Student: Which surface does this minibinder cover on its target, small ribosomal subunit protein uS17 from the PVC group?

The target sequence is: MSEKPRKPLTKYRGVVSRESGDQTIRVVLDYLTRHPKYGKILKRSTVAHVHDADKQAKVGDVVEICKCRPLSKTKNWRLIRVIESK

The starting binder is: SEELEDDHLEMVMLLQEIAEAIEEGDRREMREYLYELIDTFRHFLRRFEGFKERLRREGASEEDRRLARKFSEMEYDTRIHIEYWLEELRRQ

The predicted pose of the binder on its target:
């Protein structure tokens, strides 16, 4: 049985915009995308709802997060670490 | 609307994975991610339609209107990427 290396967890950086009492943080992720035909750079943002079991992160912190599970679903995002504390 | 925000994030990631696959010249990976994006997009569209129907029925807060604009923006961005990339694959 050949075994491909498991794909590493994709990691993203964002800023905590809100804390919830259920060990969930709201993280805003900024990203750039390029218009496929015209090539113009588009600035966009998205939001991840991230599990922070140890309540490490505070509003304003720069954090690293990952998607930990392929899917069966719902809240698959977890905090890896705080990169910059405010 | 957390489900729509989760869909939004997943679509963002797929768009980026496809862009990376194109830069690397990995056409197989590009195709696989593109078909995954199409499937995710169809899920998003159904949920977004349900969201819009709820707003029409129950009224929209300021936050609801902001989210609707964001999701409409994502719909547009994703549709133009899918159309462009499908056409590129067909030409080969």
């Amino acid at each position: 049985m050949s075994e491909k290396p498991r794909k590493p967890l994709t990691k993203y950086r964002g800023v905590v915009s809100r804390e919830s009492g259920d060990q969930t943080i709201r993280v805003v992720l900024d990203y750039l995308t390029r218009h496929p035909k015209y090539g113009k750079i588009l600035k966009r943002s998205t939001v991840a709802h991230v599990h922070d079991a140890d309540k490490q992160a505070k509003v304003g912190d720069v954090v690293e997060i990952c998607k930990c599970r392929p899917l069966s679903k719902t809240k698959n995002w977890r905090l890896i670490r705080v990169i910059e504390s405010k | 609307s957390e489900e729509l925000e989760d869909d939004h994030l997943e679509m963002v990631m797929l768009l980026q994975e496809i862009a990376e696959a194109i830069e690397e010249g990995d056409r197989r990976e590009m195709r696989e991610y593109l078909y995954e994006l199409i499937d995710t997009f169809r899920h998003f569209l159904r949920r977004f339609e349900g969201f819009k129907e709820r707003l029409r029925r129950e009224g929209a807060s300021e936050e609801d209107r902001r989210l609707a604009r964001k999701f409409s923006e994502m719909e547009y961005d994703t549709r133009i990427h899918i159309e462009y990339w499908l056409e590129e694959l067909r030409r080969q």

Tutor: It covers a stretch of strands and adjoining loops, where basic side chains mix with aromatic and small nonpolar ones. The binder lays helices 1 and 3 against them. All structures and outcomes here come from comparing computed predictions, not from measurements.

Student: What affinity change is expected from the binder mutations Q16W and D77Q?

Tutor: A large predicted decrease, with no reliable placement of the binder. Q16 in helix 1 only grazes target Y12, Y31 and L32, while D77 in helix 3 forms a salt bridge with target R44. Either added bulk or lost charge could be responsible.

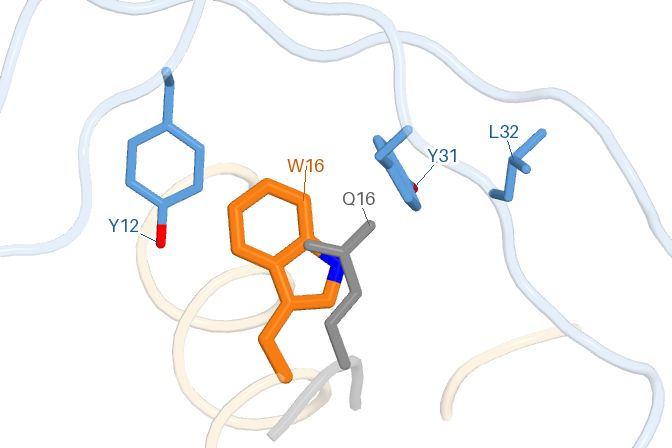
Q16W near target Y12, Y31 and L32, with the old side chain gray, the new one orange and target residues blue. Here and below, any dashes link polar atoms that lie close in one sampled model; some don't hold up in repeat predictions, and the text doesn't count them.

Student: Briefly, what is the predicted consequence of E5D, K70M, E73L and H81Y?

Tutor: Little change, so the starting design stays. The shorter D5 keeps target V47 and H49 but loses the salt bridge to target R26. L73 rests against target R44 without pairing charges, M70 skims the surface, and Y81 hydrogen bonds to target T33 instead of the R34 backbone. Gains and losses may cancel.

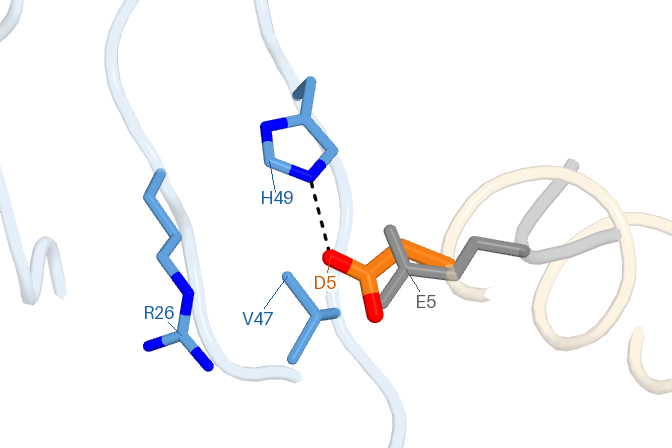
E5D beside target R26, V47 and H49.

Student: Are D6Q, E10Q and V12Y predicted to strengthen or weaken binding?

Tutor: They are predicted to weaken it. Along helix 1, Q6 gains a hydrogen bond to the backbone of target T74, while Q10 loses a faint contact with target K67. Binder position 12 leaves target Y31 for T46, perhaps because tyrosine outgrows the space valine fills.

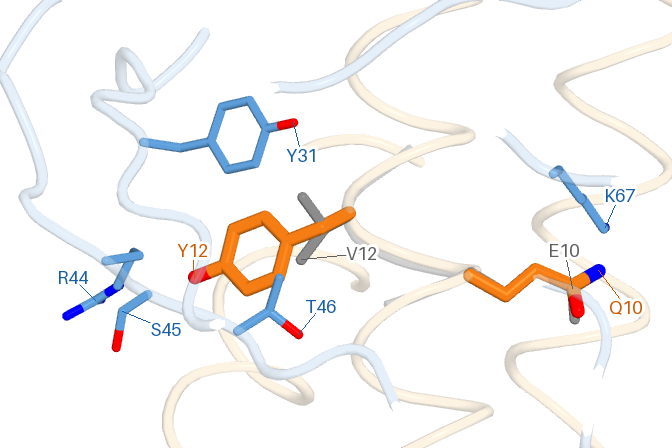
V12Y and E10Q with target Y31, R44, S45, T46 and K67.

Student: What is the expected affinity change for E5K?

Tutor: A large decrease, and the modelled binder has no convincing position. E5 pairs with target R26, lies against target V47 and hydrogen bonds to target H49. Lysine probably turns attraction to that arginine into repulsion.

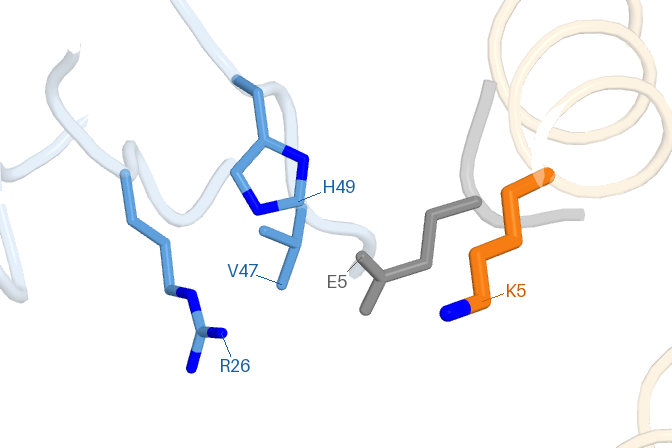
E5K with target R26, V47 and H49.

Student: Describe the predicted consequence of E17Y.

Tutor: Decline. E17 in helix 1 forms a salt bridge with target K7, whereas tyrosine merely brushes target T10 and Y12. The ring apparently buries too little surface to replace the charge pair.

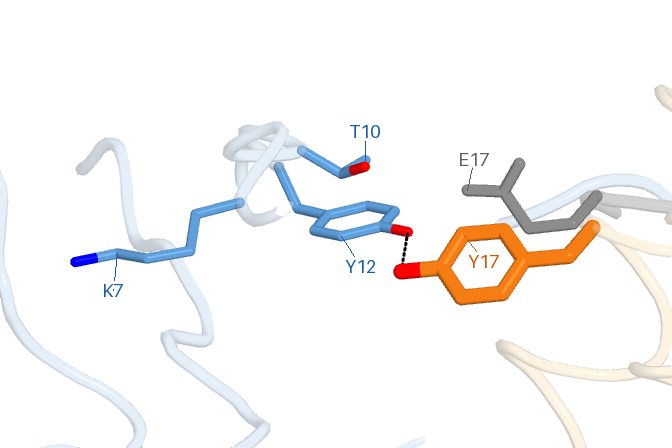
E17Y near target K7, T10 and Y12.

Student: Do L9Y, M13Y, R66E and Y84W strengthen or weaken predicted binding?

Tutor: They weaken it greatly, leaving no dependable pose. Beforehand, L9 sits on target A48 and W77, M13 on target Y12 and W77, and Y84 on target P36. R66E should relieve repulsion from target R26, but the larger rings may crowd the interface.

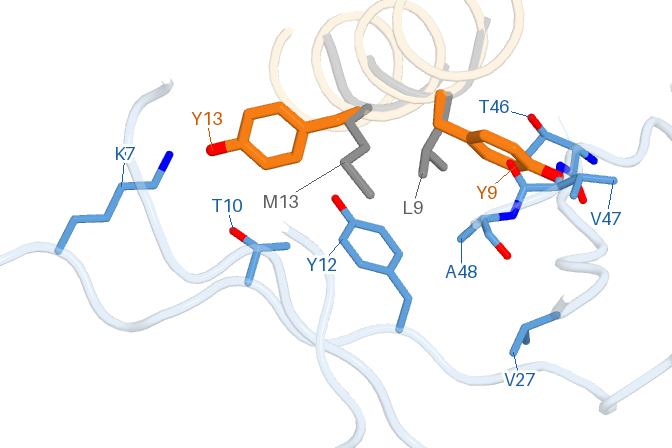
L9Y and M13Y, with the variant laid onto the earlier design's pose, near target Y12, T46, V47 and A48.

Student: What affinity change is expected for E2K?

Tutor: None to speak of, so the starting design remains the best design so far. Both side chains lean on target H49 from the start of helix 1, suggesting that this contact depends little on charge.

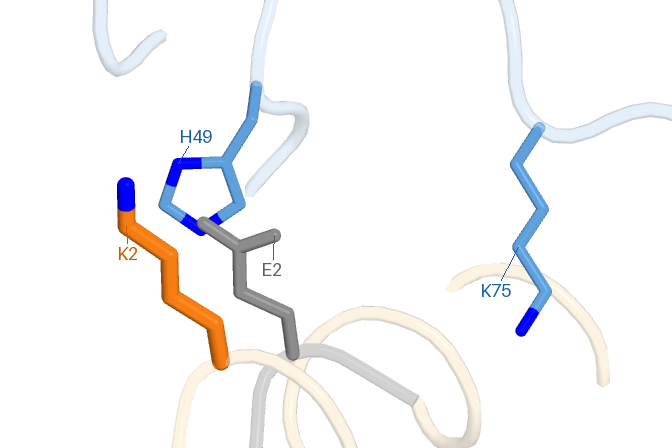
E2K beside target H49 and K75.

Student: Sum up the predicted effect of E2F, E5D, Y33N and M74N.

Tutor: Improvement, and all four carry forward. F2 lies against target H49, and D5 keeps its hydrogen bond there while losing target R26. Neither asparagine makes steady contact. Elsewhere, binder L9, Q16 and E29 gain target L29, Y12 and K7 respectively, while binder H8 and M13 lose some packing. No single mutation can take the credit.

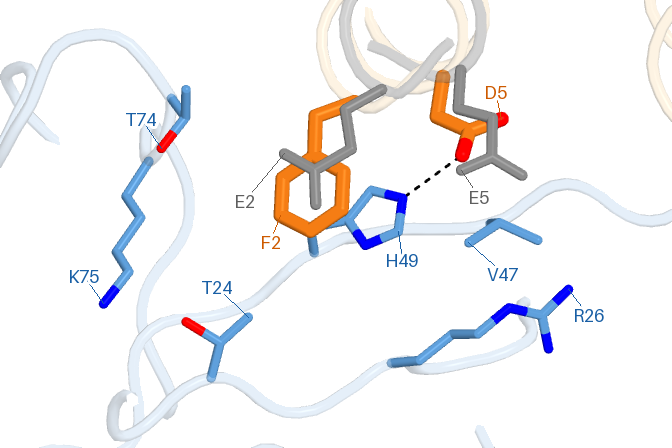
E5D and E2F with target T24, R26, V47 and H49.

Student: On that design, are F2N, D6Y and H81Y predicted to strengthen or weaken binding?

Tutor: To weaken it greatly. N2 keeps target H49, and both N2 and Y6 reach target T74. Y81 stays on target P36 but loses histidine's hydrogen bonds to target T33 and the R34 backbone. That may contribute, although H81Y was tolerated in different company earlier.

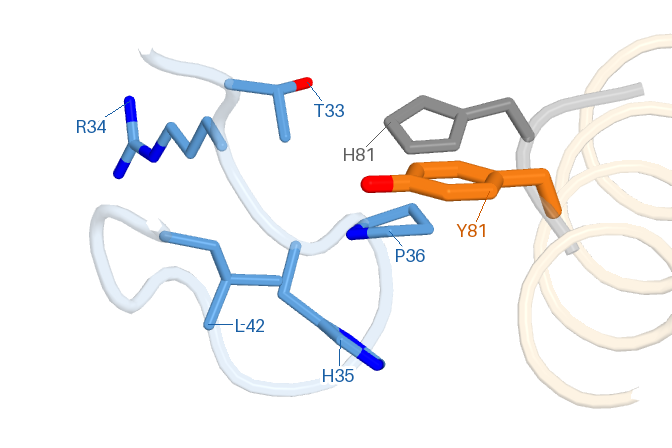
H81Y among target T33, R34, H35 and P36.

Student: What is the expected affinity change for F2Y with I80S?

Tutor: A decrease. Y2 meets target H49 as phenylalanine does. In helix 3, I80 covers target H35 and P36, while the small, polar serine hardly reaches the proline, so lost packing is a plausible cause.

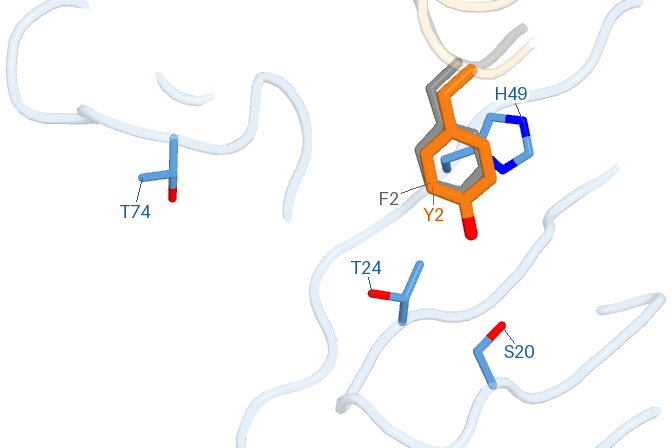
F2Y near target S20, T24, H49 and T74.

Student: What is predicted for E73L alone?

Tutor: Decline. In the best design so far, E73 has no stable partner, whereas leucine rests against target R44, and binder H8 and M13 gain contacts too. The contacts do not explain this result.

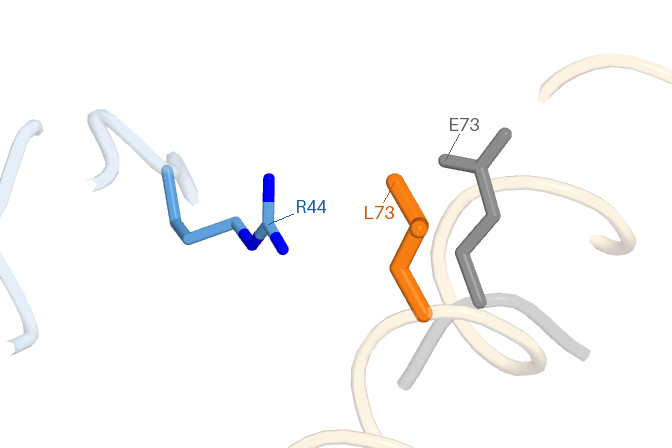
E73L beside target R44.

Student: Do D6N, E10Q, E17K and Y84W strengthen or weaken predicted binding?

Tutor: They weaken it sharply, and no trustworthy pose emerges. The mutations remove the charge that pairs E10 with target K67, put lysine near target K7 and enlarge the ring on target P36. Stripping acids from helix 1 may suit this basic surface poorly, though the tryptophan could also matter.

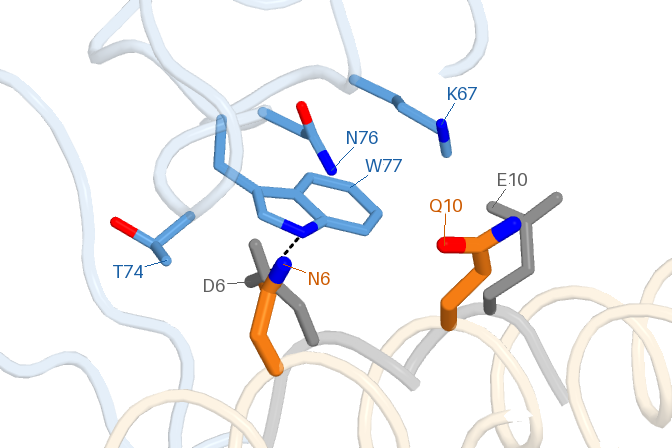
D6N and E10Q with target K67, T74, N76 and W77.

Student: What affinity change is expected from K70M alone?

Tutor: An increase, making this the best design so far. K70 in helix 3 holds a positive charge near target R26. Methionine, neutral and flexible, settles along target S45, T46 and V47, so it probably both relieves repulsion and adds packing.

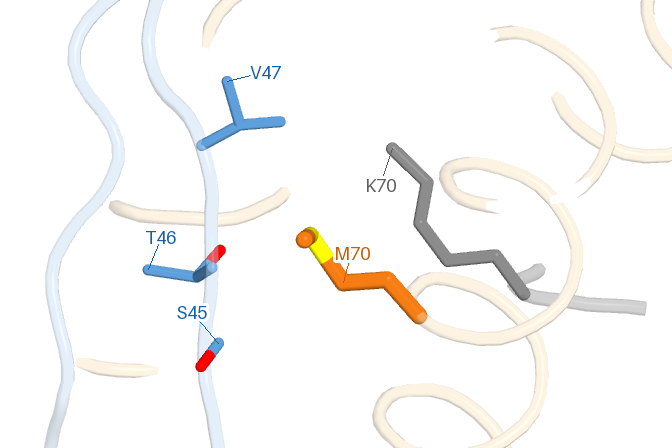
K70M against target S45, T46 and V47.

Student: Give the predicted consequence of F2R, L15R and L67D.

Tutor: Improvement, and all three are kept. F2, by now only grazing target R26, becomes an arginine lying on target H49. R15 hydrogen bonds to target Y31, where leucine has no steady partner. D67 turns a faint contact into a salt bridge with target R26. Together these seem to outweigh packing lost by binder L9 and V12.

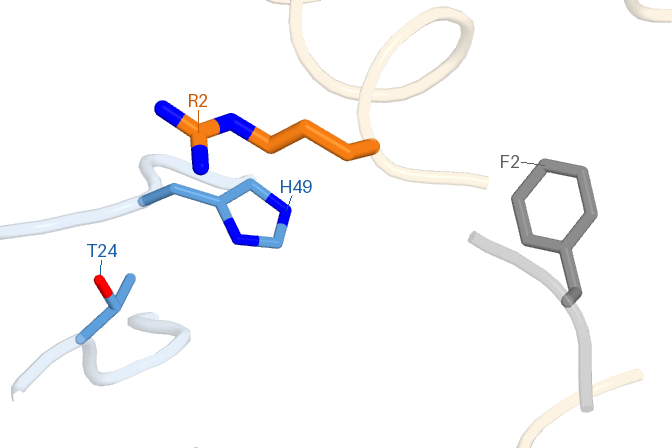
F2R near target T24 and H49, with the earlier binder laid onto the variant's pose.

Student: Are E73R and I80S predicted to strengthen or weaken binding?

Tutor: Neither; predicted binding stays about the same, and they are not kept. R73 still lies against target R44, though like charges replace the salt bridge, and S80 largely withdraws from target H35 and P36. The contacts leave it unclear why this costs so little.

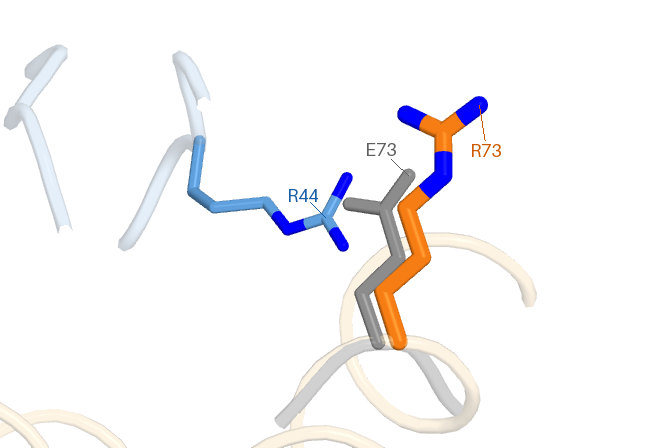
E73R beside target R44.

Student: What is the expected affinity change for R2E, H8F, R28E and H81K?

Tutor: A large decrease. Binder positions 2 and 81 keep their contacts, and position 28 still has none. F8 touches target T46 but cannot supply histidine's hydrogen bond, and binder M70 loses target T46 and V47. Disruption along that strand is a reasonable guess.

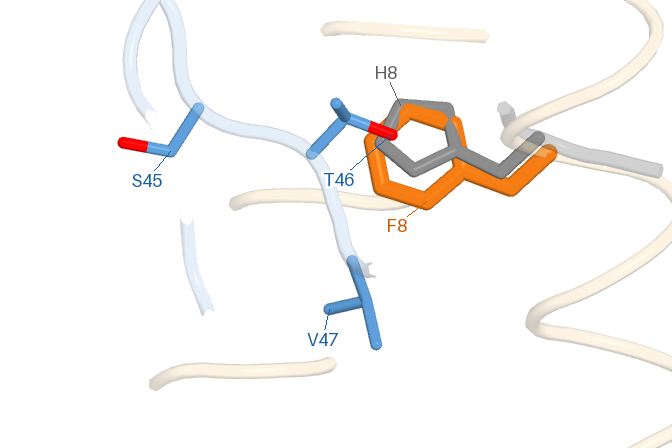
H8F with target S45, T46 and V47.

Student: Sum up the prediction for R2E, D5E, H8T and R15L.

Tutor: Decline. E2 stays on target H49, E5 preserves the salt bridge that D5 now makes with target R26, and T8 hydrogen bonds to target T46 and the V47 backbone. However, binder positions 5 and 8 lose some packing, and leucine cannot replace the hydrogen bond from R15 to target Y31. Any of these losses might contribute.

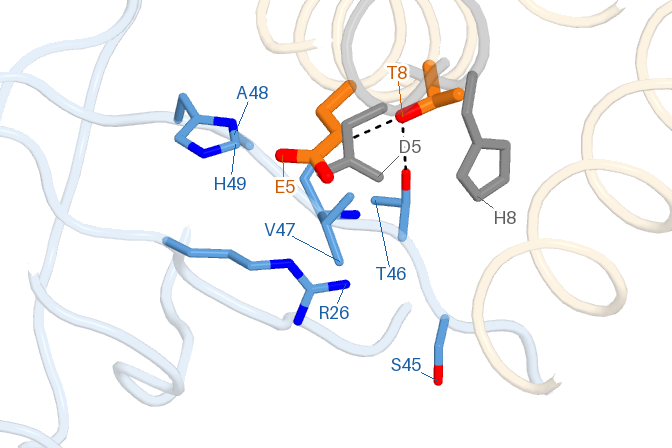
D5E and H8T with target R26, T46, V47 and H49.

Student: Do E20L, R28A and E73L strengthen or weaken predicted binding?

Tutor: Neither, so the best design so far stands. L20 gives up a salt bridge to target K7, L73 keeps only the packing on target R44, and binder position 28 remains without a partner. Those charge pairs appear dispensable in this combination.

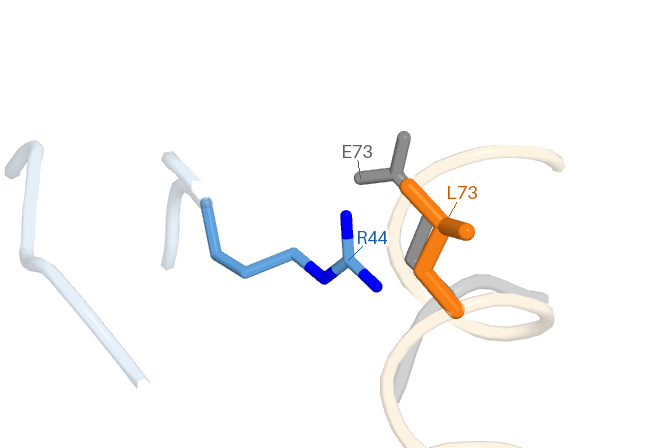
E73L next to target R44.

Student: What affinity change is expected for D6V with I80V?

Tutor: An increase, and both are kept. D6 scarcely reaches target H49, whereas valine sits against target T74, joined by binder R2 and E3. V80 retains target P36 but releases H35. Closer packing on the target's T74 loop may outweigh the salt bridges lost by binder D5 and E10, though neither mutation is tested alone.

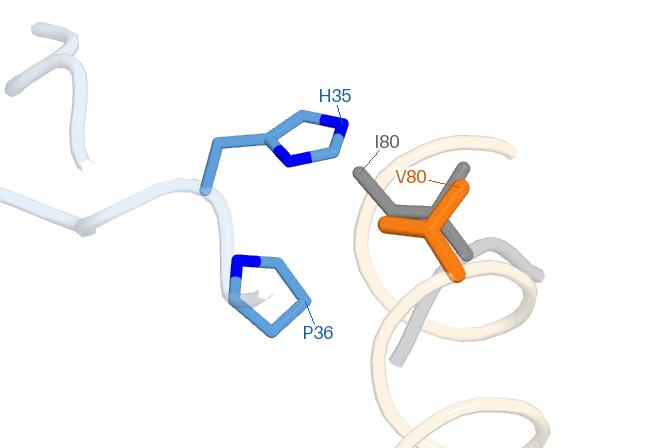
I80V beside target H35 and P36.

Student: Which design is best overall?

Tutor: That last one, which is predicted to bind far better than the start and has a confidently modelled interface. It carries E2R, E5D, D6V, L15R, Y33N, L67D, K70M, M74N and I80V.

Its sequence is: SRELDVDHLEMVMLRQEIAEAIEEGDRREMRENLYELIDTFRHFLRRFEGFKERLRREGASEEDRRDARMFSENEYDTRVHIEYWLEELRRQ

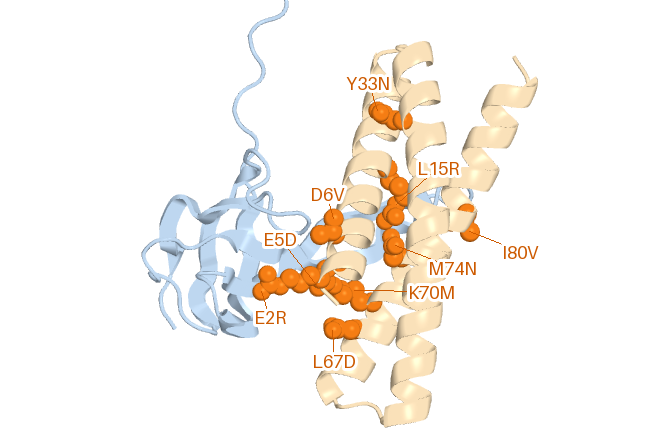
The final complex, with the target pale blue, the binder pale orange and side chains that differ from the start as orange spheres.

Student: So what does this target want from a binder?

Tutor: Around target R26, the predictions favor acids at binder positions 5, 63 and 67, with position 5 hydrogen bonding to target H49. They also favor neutral methionine at 70 along target S45 to V47, the only gain traced to a single mutation.

On helix 1, the favored design sets nonpolar V6 on target T74, L9 and M13 on target W77, and V12 on target Y31, while binder H8 and R15 hydrogen bond to target T46 and Y31. On helix 3, D77 pairs with target R44, and binder V80, H81 and Y84 gather around target P36, the histidine also bonding to the target's R34 backbone. Binder position 2 accepts varied side chains, and position 73 depends on context.

The predictions argue most directly against lysine at binder position 5 or 70, and against trading E17 for tyrosine. Larger aromatic rings at 9, 12, 13, 16 and 84 also look best avoided, though that evidence comes only from combined mutations.